Q: What is the starting design, and how does it sit on its target?

The target, a bacterial DUF7417 domain-containing protein, is: MNQKEIGDLIDSVIDYEMGEMPADKVTPFFQQLIDSGLAWSLQGFYGRHARSLIDSGLCHMDQGRRPNLSGS

The starting nanobody is: QVQLQESGGGLEQPGGSLRLSCATSGVTSDLALLGWYRQAPGKQRELVATFLGSDRIFYADFVEGRFTISRDNAKNTVYLQMNGLRPEDTAVYYCHALPDGGLGSEKSNYWGQGTQVTVSS

Computed backbone of the complex, before any changes:
Amino acid sequence: MNQKEIGDLIDSVIDYEMGEMPADKVTPFFQQLIDSGLAWSLQGFYGRHARSLIDSGLCHMDQGRRPNLSGS
Amino acid sequence: QVQLQESGGGLEQPGGSLRLSCATSGVTSDLALLGWYRQAPGKQRELVATFLGSDRIFYADFVEGRFTISRDNAKNTVYLQMNGLRPEDTAVYYCHALPDGGLGSEKSNYWGQGTQVTVSS
Repeated sequence: MNQKEIGDLIDSVIDYEMGEMPADKVTPFFQQLIDSGLAWSLQGFYGRHARSLIDSGLCHMDQGRRPNLSGS
Repeated sequence: QVQLQESGGGLEQPGGSLRLSCATSGVTSDLALLGWYRQAPGKQRELVATFLGSDRIFYADFVEGRFTISRDNAKNTVYLQMNGLRPEDTAVYYCHALPDGGLGSEKSNYWGQGTQVTVSS
């Protein structure tokens, strides 16, 4: 993910926190957080919800796109 | 009440330097974002630099190593050191804080009043 895409994703975090994100965009948004590693940097709720989405099969971790997260 | 107070803006020549400060108060929880945005006349506000959670930092591409974000725990202050200033850096610079866990209740998204940075040509 390039710097522009990461910047846009940070702006989306603000939209999410402000309650402005449509429900059908939330899962793709969390997939982007997972792909970029931001789910784990933003901490707390974001990490827990991202894990829940992975466990339920709605999101996934892709080992081929970046260095693998060991043990997760 | 969360308050953000910026200072340090001003008029500089190209190649000059400024150090922006943002004093934070009333923050008692972890922050998901803490950093700086800017807005030039007639343009949309854009991200300059921010802390992401506890220790990760993001810089926009246009920063090109010229700006450095830092913070001082003793003073509850976040800084933006701006070097190599260019006329295109002219904007109002805003401090921004987003507390972790502010799930769209009231004002979880906090902005300062802004400080003007002007770089003459």

A: Every structure and binding outcome here is computed, not measured. Numbering runs sequentially along each chain.

The nanobody lies against a largely helical surface. Its Leu33, Leu47, Leu52 and Phe58 gather around the target's Ile10, while His96 and Leu98 of CDR3 cover the target's Ile14. Around them, the binder's Tyr37, Arg56 and Leu31 hydrogen-bond to the target's Asp11, Ser41 and Gln43, respectively.

Q: The first step combines Y59L and N109E. Does predicted binding get worse or better?

A: Far better, most likely, and both substitutions are carried forward. Binder position 59 in CDR2 keeps its backbone hydrogen bond to the target's Gln3, and position 109 in CDR3 still rests on the target's Met18. The binder's Leu31 loses its bond to the target's Gln43. These contacts don't explain the gain.

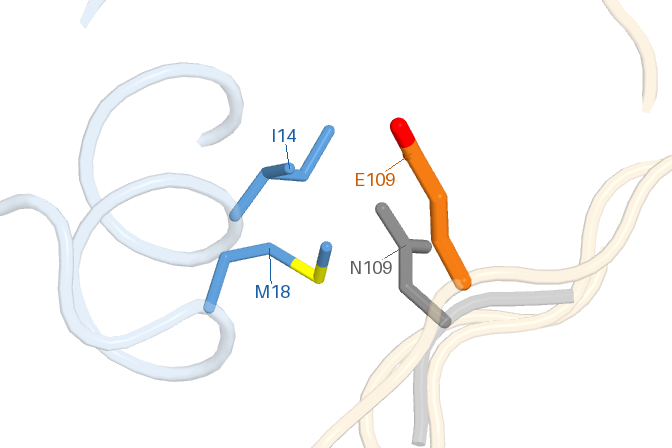
N109E beside the target's Ile14 and Met18, with the old side chain gray, the new one orange and target residues blue. These views use one predicted model apiece and draw its polar contacts as dashes; the text follows the consensus of the predictions, so the two can differ.

Q: Is S54A predicted to be harmful or helpful to the complex?

A: Neither; it comes out roughly neutral, so serine stays. This CDR2 residue only grazes the target's Ser41, and alanine grazes Ser41 and Gln43. The hydroxyl appears to contribute little.

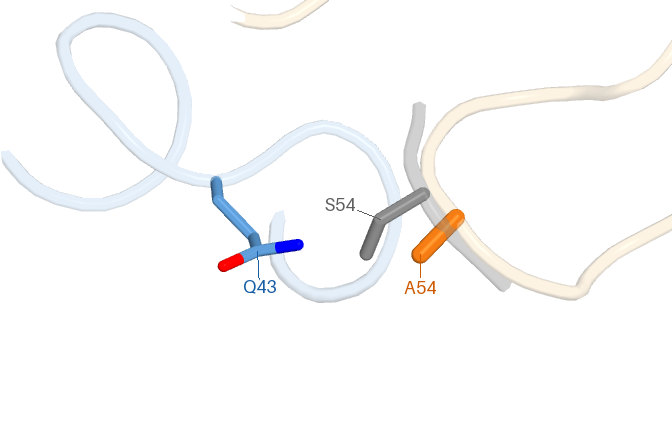
S54A near the target's Gln43.

Q: Are G53Y and F58R together deleterious to predicted binding?

A: Yes, deleterious in the model, and both are dropped. In CDR2, Gly53 is scarcely in contact, whereas tyrosine reaches the target's Glu17, Gln43 and Tyr46. Arg58 forms a salt bridge with the target's Asp11 but gives up phenylalanine's contacts with Gln3 and Ile6. The pose shifts, taking the binder's Leu33 and Leu47 off the target's Ile10. The new polar bonds may not repay that lost hydrophobic packing.

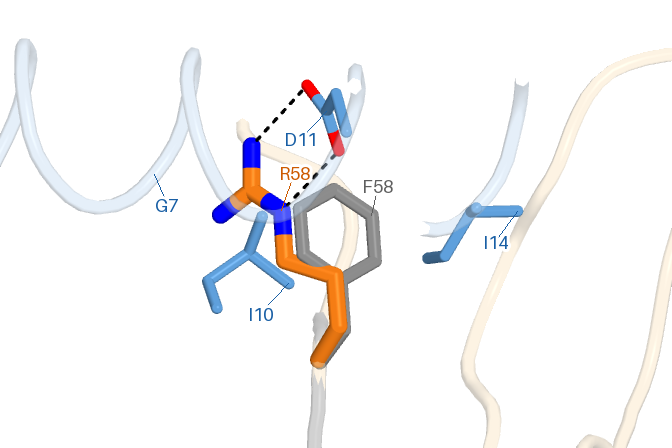
F58R with the target's Gly7, Ile10, Asp11 and Ile14, the old binder laid onto the new pose.

Q: Is R56K with F58I a favourable change for modelled binding?

A: No, it is predicted to be unfavourable and is not kept. The binder's Arg56 hydrogen-bonds to the backbone of the target's Ser36 and lies against Leu38 and Ser41; lysine keeps only Leu38. The binder's Phe58 spans the target's Gln3, Ile6, Gly7 and Ile10; isoleucine keeps only Ile6. Both replacements cover less surface, so either could be responsible.

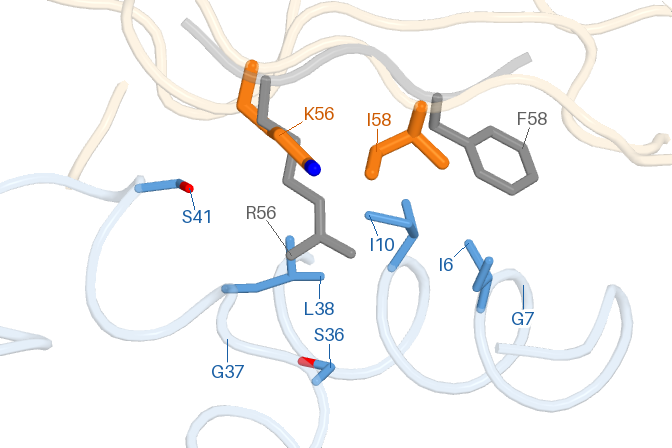
R56K and F58I with the target's Ile6, Ile10, Ser36, Leu38 and Ser41.

Q: Does the G53L, L98F variant retain less predicted affinity than the best design so far?

A: Yes, far less is expected, and it is discarded. The binder's Leu98 normally nestles against the target's Val13, Ile14 and Glu17, while its Gly53 sits near the target's Ser41 and Leu42. The variant has no reliable placement, so crowding by the larger side chains is only a guess.

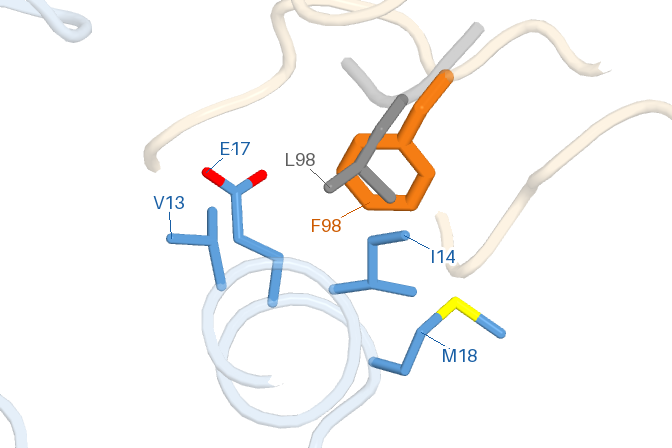
L98F with the target's Val13, Ile14, Glu17 and Met18.

Q: With D30S and H96D, does modelled binding get worse or better?

A: Far worse, most likely, so neither stays. Position 30 in CDR1 has no lasting contact with either side chain. The binder's His96 rests on the target's Ile14, a contact that aspartate loses, and its Phe58 also leaves the target's Gln3. A short, charged side chain is plausibly a poor partner for isoleucine.

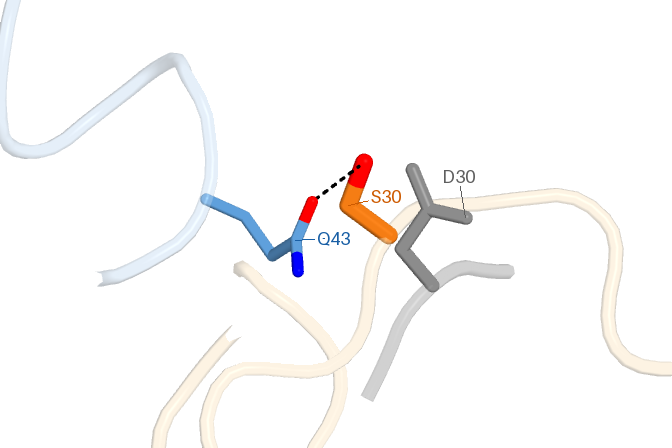
D30S with the target's Gln43.

Q: Is E109Y harmful or helpful in the prediction?

A: Very harmful, by the model, so glutamate stays. Tyrosine extends this binder position's reach from the target's Met18 to Ile14 and Glu17, but the pose shifts. The binder's Arg45 gains a salt bridge to the target's Asp15, while its Leu33 leaves the target's Ile14 and its Arg56 leaves the target's Ser36 and Ser41. The ring seems to win local contact at the expense of the wider fit.

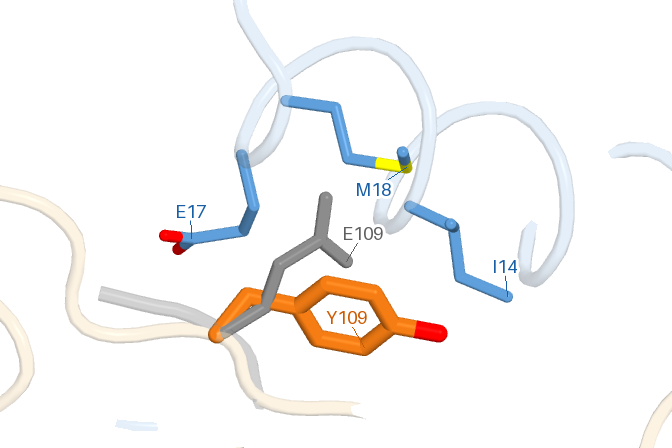
E109Y with the target's Ile14, Glu17 and Met18, the old binder laid onto the new pose.

Q: Is L52I deleterious to modelled binding?

A: No, it is predicted to be advantageous and joins the best design so far. Isoleucine keeps this CDR2 position's contacts with the target's Ile10 and Leu38 and adds Leu42. It is the same size as leucine but branches nearer the backbone, which probably suits this hydrophobic patch better.

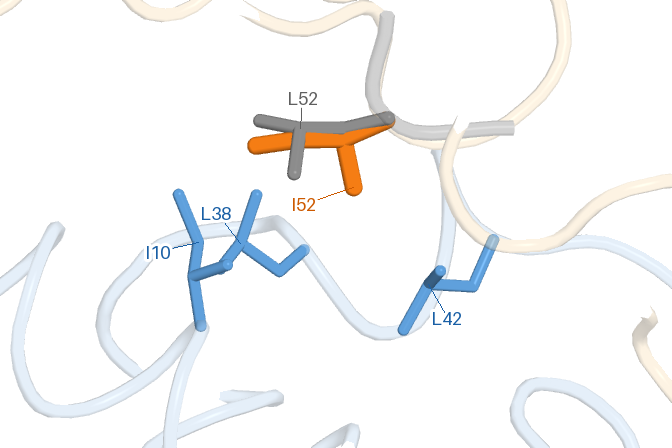
L52I among the target's Ile10, Leu38 and Leu42.

Q: Is F58K a favourable change for predicted binding?

A: No, it is computed to be strongly unfavourable and is dropped. Lysine still touches the target's Ile6 and Ile10 and hydrogen-bonds to Gln3, but no longer covers Gly7. The binder's Leu47 loses the target's Ile10, and its Leu59 loses the bond to the target's Gln3. Glycine leaves a flat spot on a helix, which a ring likely fills better than a flexible, charged chain.

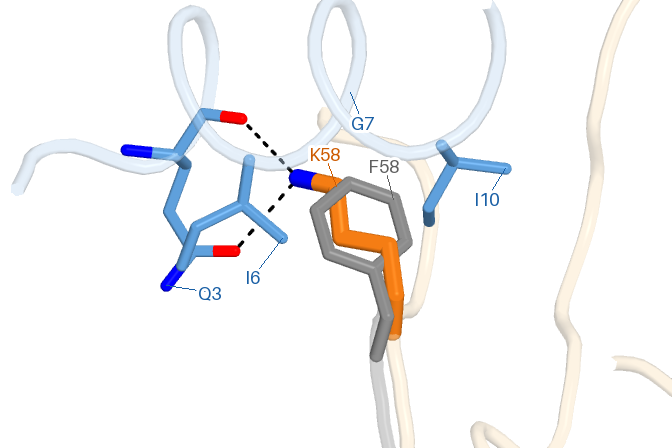
F58K with the target's Gln3, Ile6, Gly7 and Ile10.

Q: Does D30G retain less modelled affinity than the best design so far?

A: No, it is predicted to retain about the same, and aspartate stays. Neither residue holds on to the target from this CDR1 position. That tolerance suggests H96D was the damaging half of the earlier pair, although serine at position 30 is not tested alone.

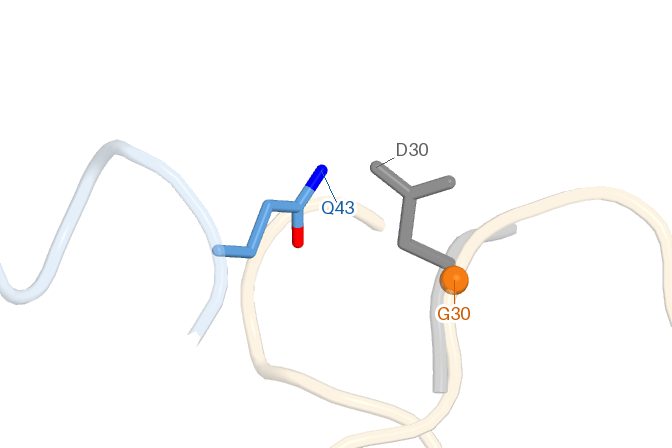
D30G with the target's Gln43.

Q: Does predicted binding get worse or better with G53L and S54N?

A: Far worse, most likely, and both are set aside. The binder's Leu53 gains contact with the target's Leu42, while its Asn54 loses the hydrogen bond that serine makes to the target's Gln43 in this design. Since alanine was tolerated at 54, suspicion falls on replacing Gly53, whose flexibility the loop may need, but the pair doesn't prove it.

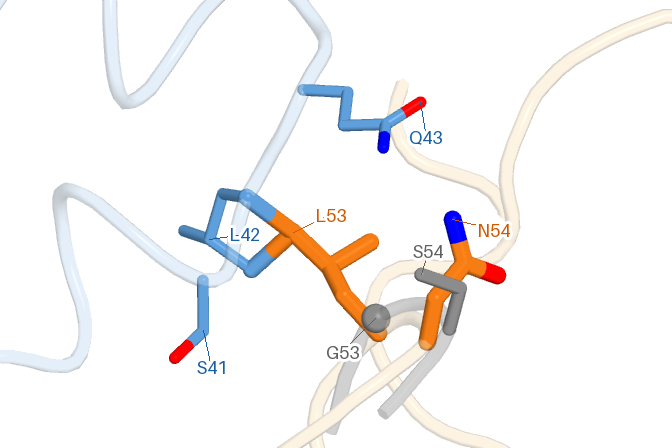
G53L and S54N with the target's Ser41, Leu42 and Gln43.

Q: Is G101S harmful or helpful to the modelled complex?

A: Neither; the prediction is roughly neutral, and glycine stays. This CDR3 residue already bonds to the target's Glu17 through its backbone. Serine adds a side-chain hydrogen bond, which may do little more than replace one to water.

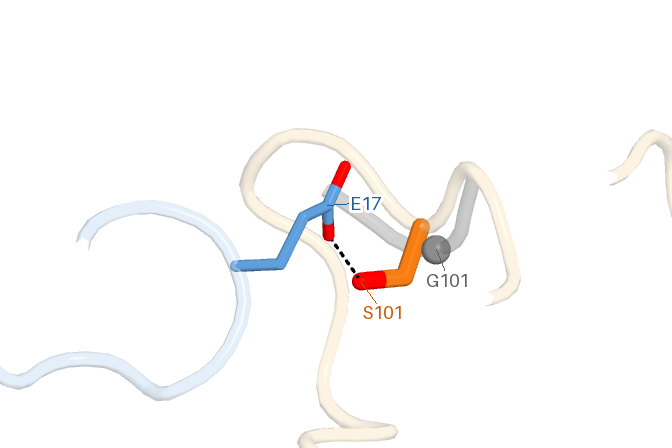
G101S beside the target's Glu17.

Q: Is I52L with F58L deleterious to predicted binding?

A: Yes, severely so in the model, and neither is kept. The binder's Leu52 lets go of the target's Ile10. Its Leu58 touches the target's Ile6, Ile10 and Leu38 but misses Gln3 and Gly7. Part of the loss presumably comes from undoing L52I, yet its size suggests that hydrophobicity alone cannot replace the ring at 58.

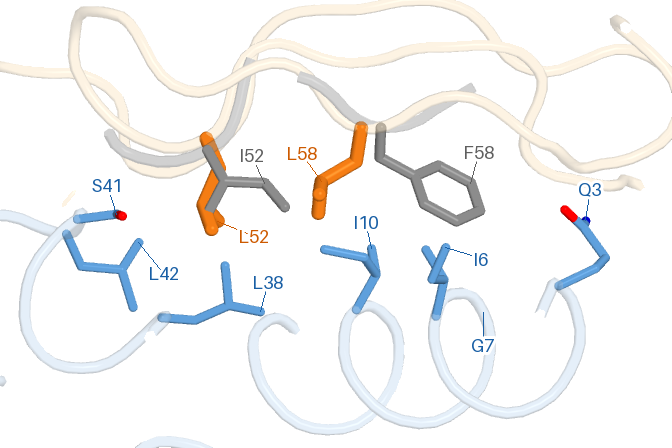
F58L and I52L with the target's Gln3, Ile6, Gly7, Ile10, Leu38 and Leu42.

Q: Is K107E a favourable change for modelled binding?

A: No, it is predicted to be unfavourable, so lysine stays. In CDR3, Lys107 lies against the target's Met18. Glutamate trades that for contact with the target's Glu17, including a hydrogen bond between the backbones. Losing the methionine contact and bringing negative charges together could both contribute.

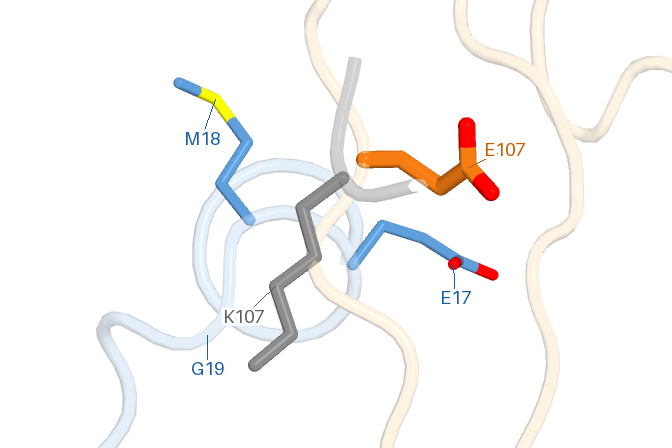
K107E with the target's Glu17, Met18 and Gly19.

Q: Does the G53S, G102N variant retain less predicted affinity than the best design so far?

A: Yes, it is expected to retain less and is dropped. The binder's Ser53 gains a hydrogen bond to the backbone of the target's Ser41. In CDR3, however, Asn102 loses glycine's backbone bond to the target's Glu17, and Leu98 slips off the target's Val13. Either glycine may permit a loop shape that other residues resist.

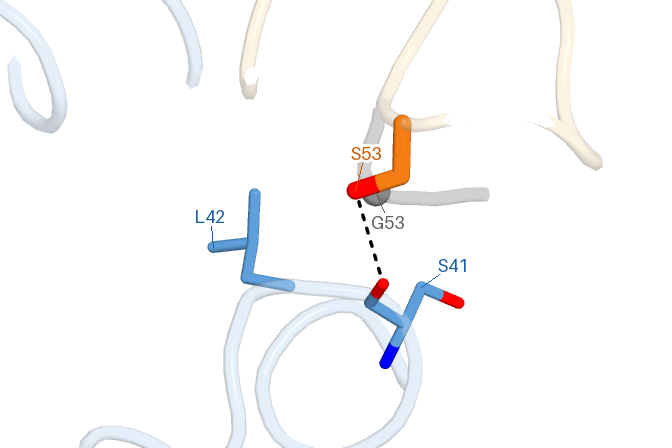
G53S beside the target's Ser41 and Leu42.

Q: Does modelled binding get worse or better with D100W?

A: Far worse, most likely, so it is not kept. Asp100 in CDR3 touches the target's Tyr46 and sits near the like-charged Glu17. Tryptophan removes that repulsion and contacts Glu17, Gln43 and Tyr46, but the binder's Arg56 loses its bond to the target's Ser36. The local contacts don't explain so large a loss; the double ring may be too bulky.

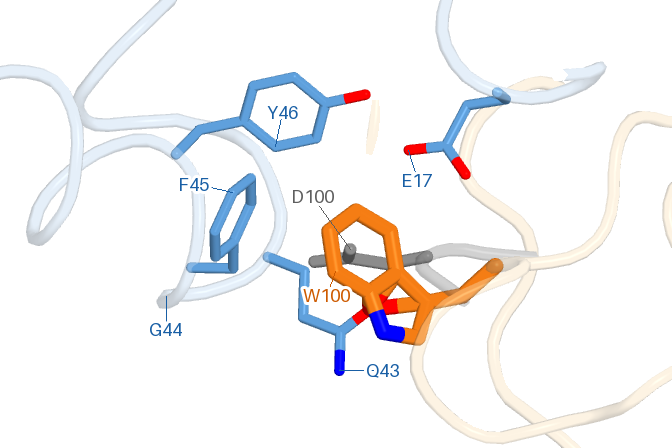
D100W with the target's Glu17, Gln43 and Tyr46.

Q: Is D100Y predicted to be harmful or helpful?

A: Helpful, according to the model, and it enters the best design so far. Tyrosine also removes the like charge, lies against the target's Glu17, Leu42, Gln43 and Tyr46, and hydrogen-bonds to the backbone of Gln43. The binder's Glu109 leaves the target's Met18. Given the tryptophan result, the benefit probably depends on the fit of a single ring and its hydrogen bond, beyond simply removing the charge.

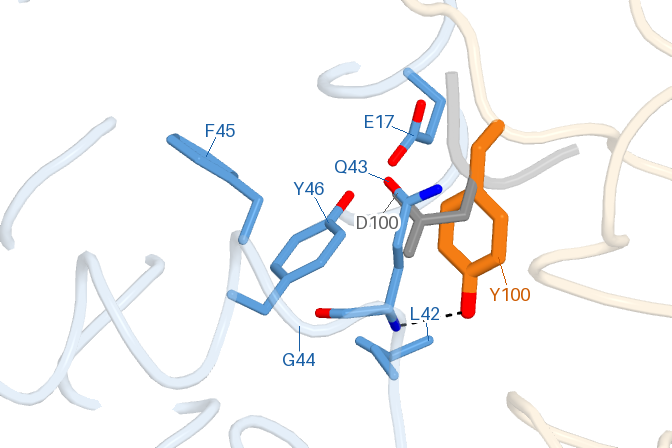
D100Y with the target's Glu17, Leu42, Gln43 and Tyr46.

Q: Are F58D and Y100R together deleterious to predicted binding?

A: Yes, highly deleterious in the model, and both are rejected. The binder's two rings give way to charged side chains, neither of which finds a stable contact. The pose shifts, and the binder's Leu47 leaves the target's Ile10. Losing both aromatic anchors is the likely cause, though their shares cannot be separated.

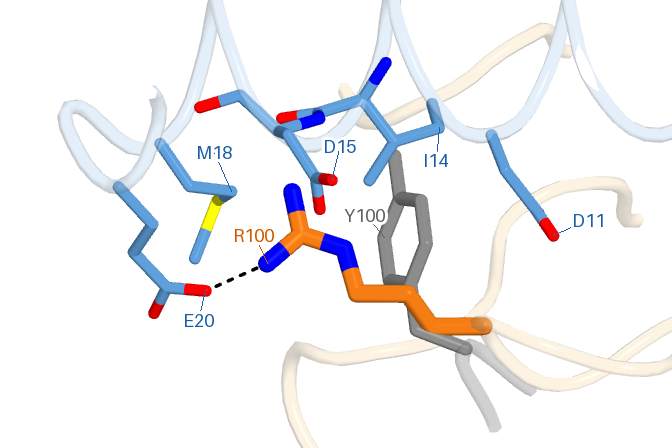
Y100R with the target's Asp11, Ile14, Asp15, Met18 and Glu20, the old binder laid onto the new pose.

Q: Is L59Y a favourable change for modelled binding?

A: It is predicted to be neutral, so leucine stays. Either binder residue bonds to the target's Gln3 through the backbone, leaving the side chain little apparent role. This reversal points to N109E as the source of the first step's gain, although the design has changed since then.

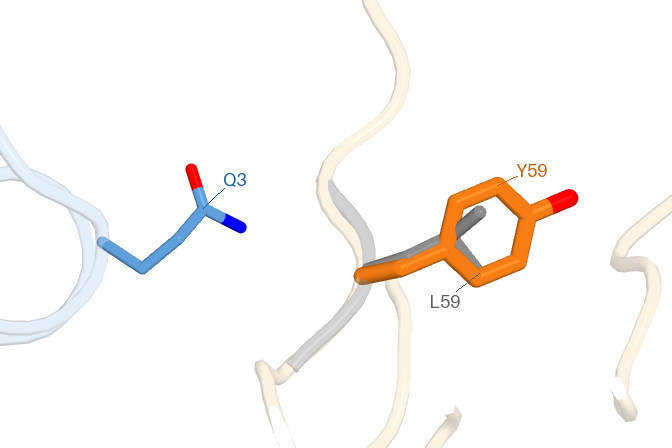
L59Y beside the target's Gln3.

Q: Which design is best overall?

A: The one carrying L52I, Y59L, D100Y and N109E. It is predicted to bind far better than the start, with a confidently modelled interface.

Its sequence is: QVQLQESGGGLEQPGGSLRLSCATSGVTSDLALLGWYRQAPGKQRELVATFIGSDRIFLADFVEGRFTISRDNAKNTVYLQMNGLRPEDTAVYYCHALPYGGLGSEKSEYWGQGTQVTVSS

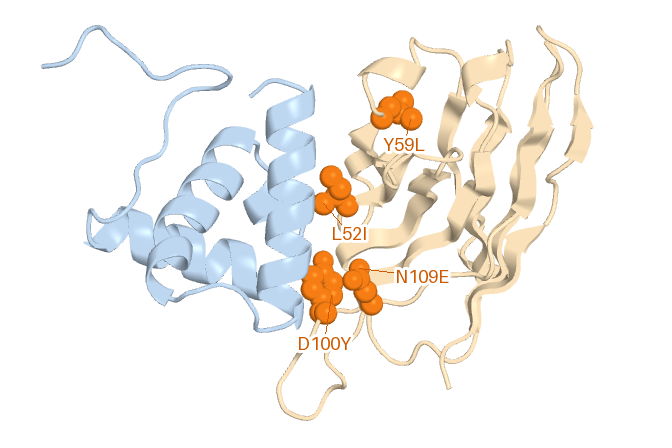
The final complex, with the target pale blue, the binder pale orange and side chains that differ from the start as orange spheres.

Q: What does this target want from a binder?

A: The predictions favour close cover of the target's Ile10 and Ile14 by the binder's Leu33, Leu47, His96 and Leu98, with isoleucine at 52 reaching the target's Leu38 and Leu42. They favour two aromatic anchors: phenylalanine at 58, lying over the target's Gly7, and tyrosine at 100, between the target's Glu17 and Gln43.

At the edges, they support keeping the binder's Arg56 by the target's Ser36, its Lys107 by the target's Met18, and glutamate at 109. Binder positions 30, 59 and 101 tolerate the single substitutions tried, as does 54 with alanine.

They argue against charged or aliphatic replacements at 58, tryptophan at 100, tyrosine at 109, and acidic residues at 107 and probably 96. Every variant replacing Gly53 also fares worse, though always with a second substitution. Extra hydrogen bonds and salt bridges bring no predicted benefit when the hydrophobic packing is disturbed to make them.